The target is Engulfment and cell motility protein 2-like, possibly a single domain of it: MPPPPPPPDIVKVAVEWPGANAQLLEFDQKRPLVSIIKEVCDGWSLPNPEYYTLRYADGAQLYITEQTRGDIKNGTILQLAVSPVGLG

The binder starts as this nanobody: QVQLVESGGGLVQAGDSLRLSCAASGRTSSLFSMAWFRQAPGKEREFVAAIRWRGGFTYYADSVRGRFTISKDNAKNTVNLRMNSLKSEDTAIYYCAANEVYSILAILDSNGKKYWGQGTQVTVSS

Modelled complex:
């Protein structure tokens, strides 16, 4: 069986936030994650993008890190969430 | 199996509002999302709006954002589309769809495994 093709550098995703219209965006694997998060926050006029991160919208709701971002597939649904890092 | 029945279509004037409803019956617990698509004469069926069954997150085509509102009534297993500021280009048959697949592509794409209603005509005269 032939190997699967390499994952694309740009994938189409949706990002959800409670009470807001979901945003559709291109997730560029070459952009810093913090830059993508800022773009998402700007789309909903949310200040302080450093307080947020992305997670999968599925039942496990795993957080996206620089190490795991490459696993995101075209068509993935993500959610913006308050970052667990820095909890007091 | 899921069955979908649309209602609420009709003839209206530009600028008017209209509410479409879609009642879902059968095995609705397996649904991931419900959506409205529309098809104008000579055009392909296009996505209008969707709502996730759990969580109620909403998705809109750019052409209807700010004018249309999708909502659901869990008690009645009904999804509604409130259409404000209607334009002649909104004239189409509106189809309710239900989807069991977890993916944005399954939400937005009219091609794929979906349950479909019969459609309801919306005509906007200028």

The site on the target combines strand residues Val13, Ala14, Glu16, Leu24, Ile77 and Gln79 with loop residues Trp17 to Ala22, Ala57, Asp58 and Asn74 to Thr76. Numbering runs sequentially along each chain, with no antibody scheme. Every structure and outcome here comes from computation, not from an assay. Each mutant is built on, and compared with, the best design so far, which we call the template.

We begin with Arg52→His and Phe57→Gln in the binder's CDR2, plus Tyr102→Leu in CDR3. For this mutant, predicted affinity falls. Neither it nor the starting design settles convincingly on the target, so contacts cannot tell us why.

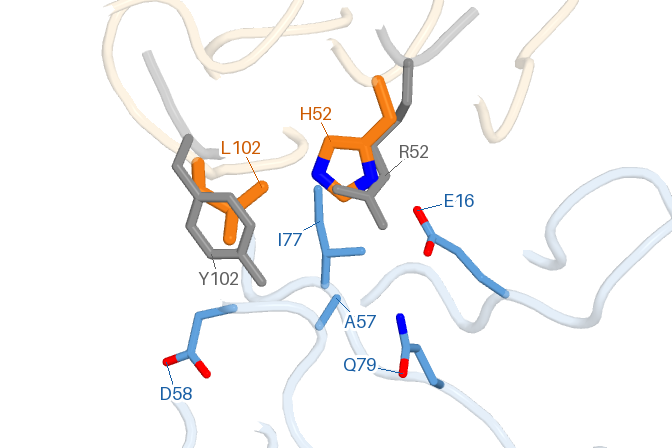
Tyr102→Leu and Arg52→His, with old side chains in gray, new ones in orange, and target residues including Glu16 and Asp58 in blue. These views use one predicted model apiece and draw its polar contacts as dashes; only those that persist from model to model count as bonds in the text.

The Tyr59→Asn mutant, in CDR2, probably binds worse, according to the prediction. An aromatic ring gives way to a short amide, and the binder's placement remains uncertain.

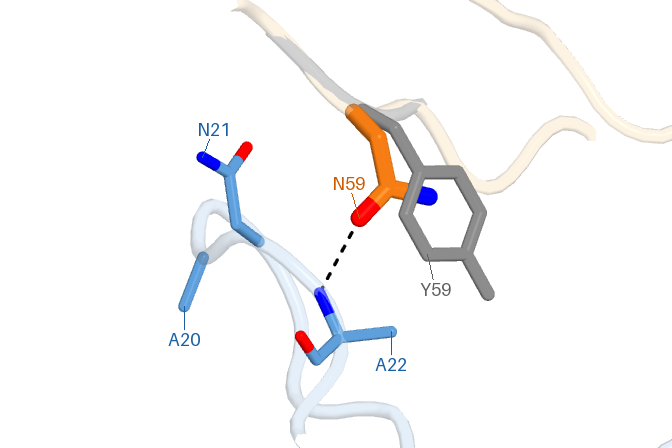
Tyr59→Asn near target Ala20, Asn21 and Ala22, with the old binder laid onto the new pose.

In this model, Ser103→Leu in CDR3 appears to leave the nanobody worse at binding. The side chain becomes larger and greasier, but we have no reliable contacts to interpret.

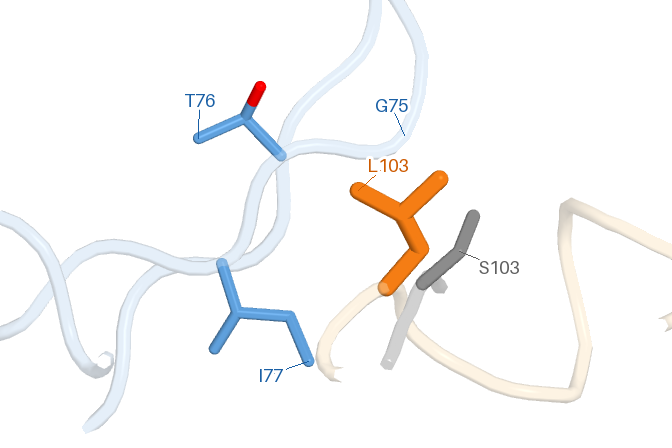
Ser103→Leu beside target Gly75, Thr76 and Ile77.

With Phe57→Arg in place, predicted binding is weaker. A positive charge at this CDR2 position leaves the pose unresolved, and the starting design is still our template.

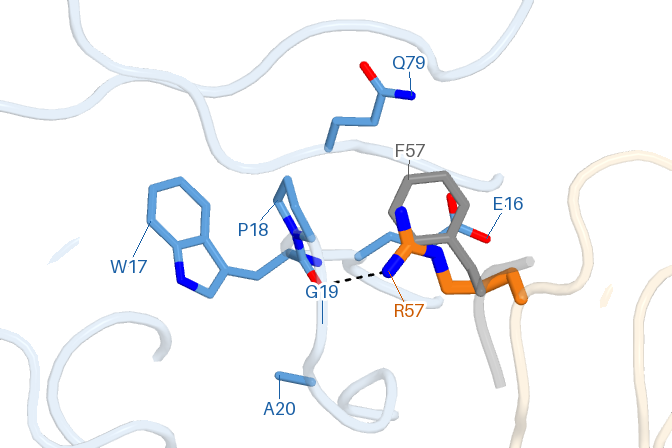
Phe57→Arg with target Glu16 to Ala20 and Gln79.

Phe32→Tyr in CDR1, with Phe57→Tyr and Thr58→Leu in CDR2, may make the binder more potent, as modelled. A definite pose now emerges. Tyr57 rests against target Glu16, Trp17 and Pro18 and hydrogen-bonds to Gln79, a role suited to a ring tipped with a hydroxyl. Leu58 makes a backbone-to-backbone hydrogen bond with target Ala22, while Tyr32 has no consistent partner. We cannot divide the credit, and all three changes enter the template.

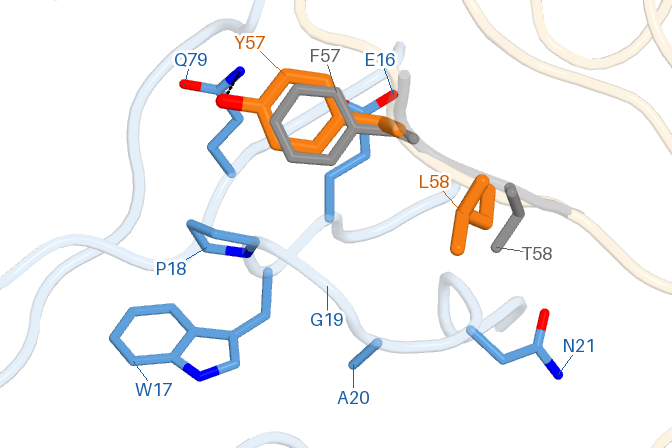
Phe57→Tyr and Thr58→Leu with target Glu16 to Asn21 and Gln79.

Ser103→Thr, placed in this template, shifts predicted binding unfavorably. Serine only brushes target Gly75 and Ile77, yet with threonine the pose becomes uncertain. Both larger residues tried here lose, so perhaps the loop needs a small one.

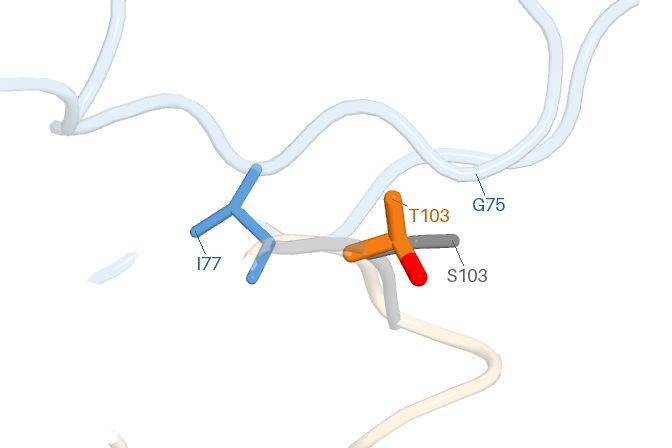
Ser103→Thr beside target Gly75 and Ile77.

For the Tyr59→Leu mutant, computed affinity falls sharply. Tyr59 lies against target Ala14, Glu16 and Ala22 and hydrogen-bonds to Glu16. Leucine offers neither a flat ring nor a hydroxyl, which may be why no clear pose survives.

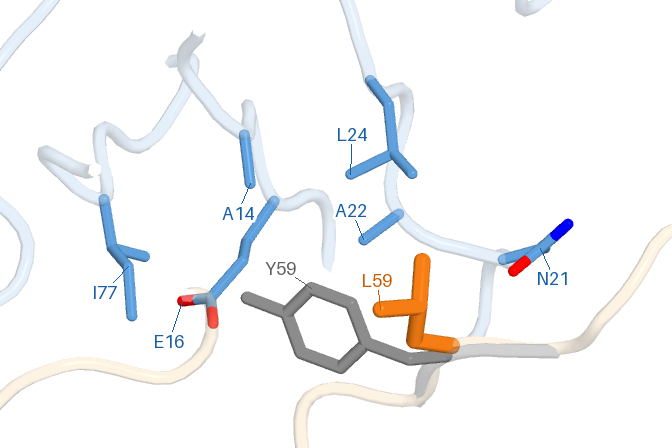
Tyr59→Leu, laid onto the earlier pose, near target Ala14, Glu16 and Ala22.

The mutant combining Arg52→His, Leu58→Gln and, in CDR3, Ile104→Met is expected to bind far worse. In the template, Arg52 forms a salt bridge with target Glu16, and Leu58 pairs with the backbone of target Ala22. Ile104 nestles among target Lys12, Val13, Ala14, Gly75 and Ile77, with a backbone bond to Gly75. The mutant cannot be placed reliably. Losing the arginine's charge is a plausible cause, but three things change at once.

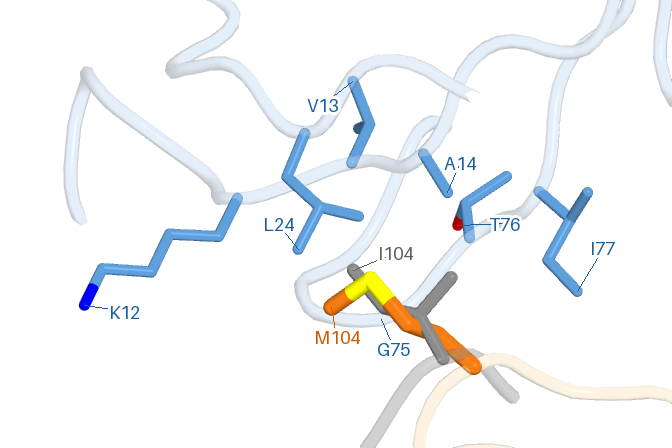
Ile104→Met among target residues including Val13, Ala14, Gly75 and Ile77.

In this model, Tyr102→Arg appears to leave the nanobody far better at binding. The tyrosine leans on target Ala57, Asp58 and Ile77, whereas arginine merely grazes Asp58. The new contacts arise elsewhere: binder Tyr32 now touches and hydrogen-bonds to target Asp58, and binder Arg52 adds a salt bridge to it, although Ile104 loses target Ile77. Removing the ring may open the aspartate to these partners, with the added positive charge suiting an acidic patch. Arg102 joins the template.

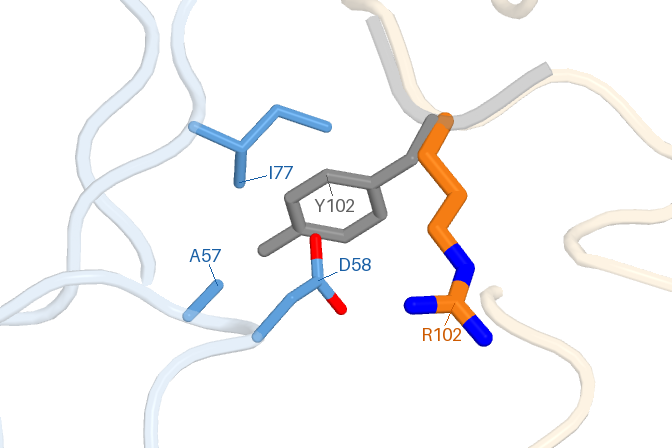
Tyr102→Arg with target Ala57, Asp58 and Ile77.

With Arg52→Tyr in place, predicted binding is much weaker. Arginine bridges two target carboxylates, Glu16 and Asp58. A neutral tyrosine can form neither salt bridge, which probably explains why the pose is no longer well defined.

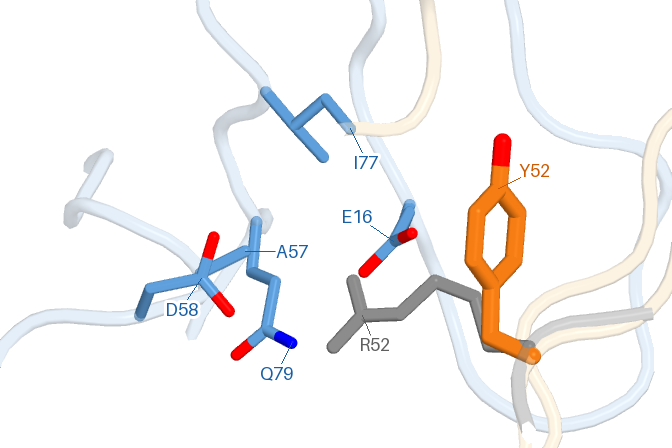
Arg52→Tyr, laid onto the earlier pose, near target Glu16 and Asp58.

Ile104→Pro may render the binder far less potent, by this prediction. Isoleucine now contacts target Val13, Ala14, Leu24 and Gly75, and keeps its backbone bond to Gly75. Proline touches only target Gly75 and Thr76, and that bond disappears, plausibly because proline has no backbone NH. Binder Leu105 picks up target Gly75, evidently too little to compensate.

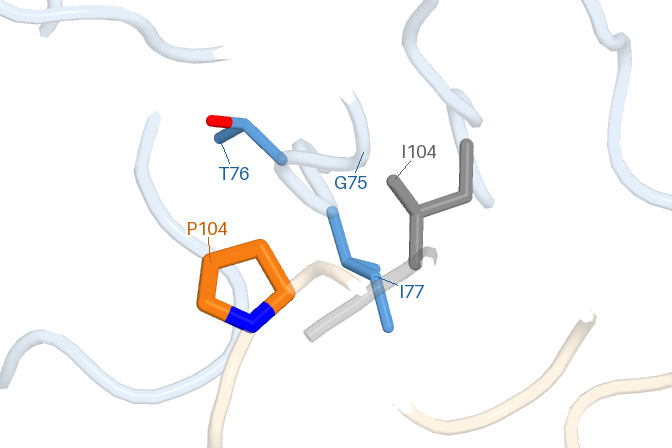
Ile104→Pro near target Gly75, Thr76 and Ile77, with the old binder laid onto the new pose.

Tyr59→Leu, placed this time in the template carrying Arg102, shifts computed binding very unfavorably. Again we give up the packing against target Ala14, Glu16 and Ala22 and the hydrogen bond to Glu16, and again the pose is uncertain. The network around target Asp58 apparently cannot stand in for this tyrosine.

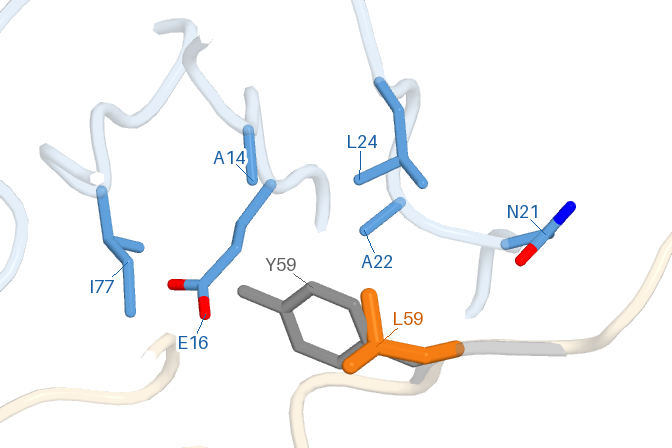
Tyr59→Leu, laid onto the earlier pose, with target Ala14, Glu16, Ala22 and Leu24.

For the Arg52→Phe mutant, modelled affinity drops steeply. The salt bridges to target Glu16 and Asp58 are no longer possible, and no dependable pose remains. Two aromatic replacements now fare alike, suggesting that this position needs arginine's charge and reach.

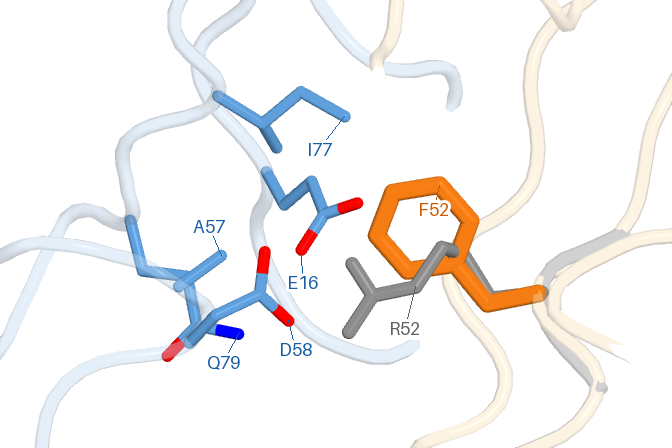
Arg52→Phe, laid onto the earlier pose, near target Glu16 and Asp58.

The mutant with Tyr32→Phe, Leu58→Tyr and Tyr59→Phe probably binds far worse, the prediction says. It removes the hydroxyls from the tyrosines that hydrogen-bond to target Asp58 and Glu16, and puts a bulky ring where Leu58 meets target Gly19 and Ala20. The placement becomes doubtful, and any of the three changes could be responsible.

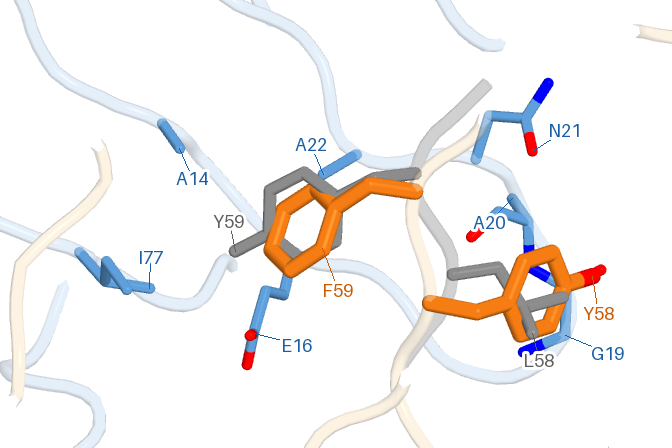
Leu58→Tyr and Tyr59→Phe near target Glu16 and Gly19 to Ala22.

In this model, Leu58→Gly appears to leave the nanobody much worse at binding. The backbone bond to target Ala22 persists, but contact with target Gly19 and Ala20 goes. The neighbors suffer too: binder Tyr57 loses its packing against target Pro18 and Gln79, and framework Tyr60 loses its backbone bond to target Asn21. Gains by Ile104 on target Ile77, and Leu105 on target Asn74 and Gly75, do not offset this. Glycine's flexibility may loosen this whole stretch.

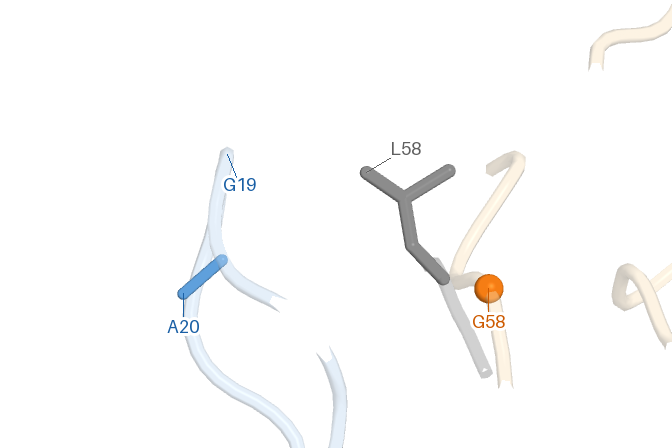
Leu58→Gly beside target Gly19 and Ala20.

With Ile104→Val in place, predicted binding is stronger. Valine, one carbon smaller, keeps target Val13, Ala14 and Gly75, including the backbone bond, and trades target Leu24 for Ile77. Binder Leu105 also settles against target Asn74 and Gly75. The smaller side chain may let CDR3 seat more comfortably, and Val104 enters the template.

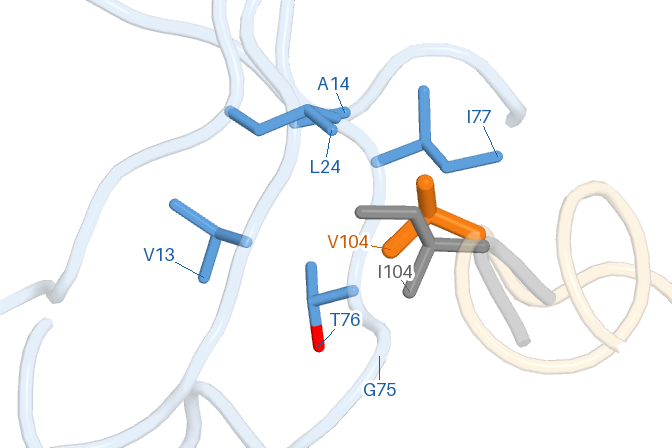
Ile104→Val among target Val13, Ala14, Leu24 and Gly75 to Ile77.

Val104→Asn may leave the binder about equally potent, as modelled. Asparagine loses target Val13 but retains Ala14, Gly75, Ile77 and the backbone bond, and adds hydrogen bonds to the target's main chain at Lys12, Gly75 and Thr76. These polar contacts perhaps just balance the lost packing and the cost of burying an amide. The template keeps valine.

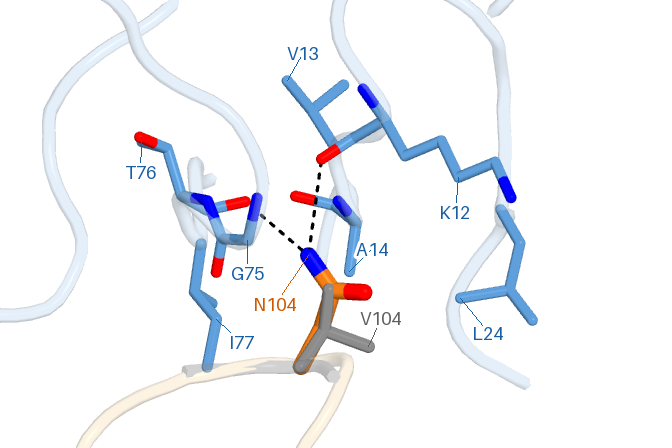
Val104→Asn with target Lys12 to Ala14 and Gly75 to Ile77.

Leu58→Trp, placed in the template, shifts predicted binding sharply for the worse. Tryptophan keeps leucine's contact with target Gly19 and the backbone bond to Ala22, and even adds Ala20, but binder Tyr59 stops packing against target Glu16. The large ring may disturb its neighbor, though the contacts only partly explain so big a loss.

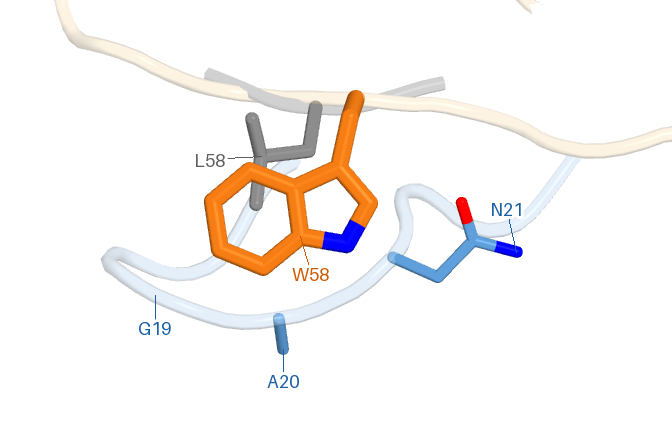
Leu58→Trp beside target Gly19, Ala20 and Asn21.

The best design overall carries Phe32→Tyr, Phe57→Tyr, Thr58→Leu, Tyr102→Arg and Ile104→Val, and is predicted to bind far better than the start: QVQLVESGGGLVQAGDSLRLSCAASGRTSSLYSMAWFRQAPGKEREFVAAIRWRGGYLYYADSVRGRFTISKDNAKNTVNLRMNSLKSEDTAIYYCAANEVRSVLAILDSNGKKYWGQGTQVTVSS

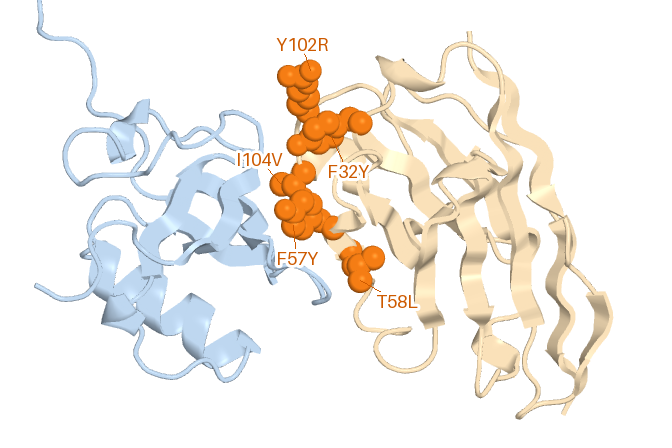
The whole final complex, with the target pale blue, the binder pale orange, and side chains that differ from the start as orange spheres.

So what does this target want? The predictions favor a binder that satisfies its two acidic residues, Glu16 and Asp58. On the binder, Arg52 bridges both, Tyr59 hydrogen-bonds to the first and Tyr32 to the second. Arginine is preferred to tyrosine at 102, apparently for the contacts it permits elsewhere.

Around that center, they favor Tyr57 against target Glu16 to Pro18 and Gln79, although that change is never tested alone, and a medium-sized leucine at binder position 58, its backbone paired with target Ala22. Binder position 104 does best with a compact residue, valine or asparagine, that preserves the backbone bond to target Gly75. Binder Tyr60, Leu105 and Leu108 complete the interface, untested by any change.

The predictions argue against aromatics at binder position 52, leucine or asparagine at 59, glycine or tryptophan at 58, enlarging Ser103, and proline at 104.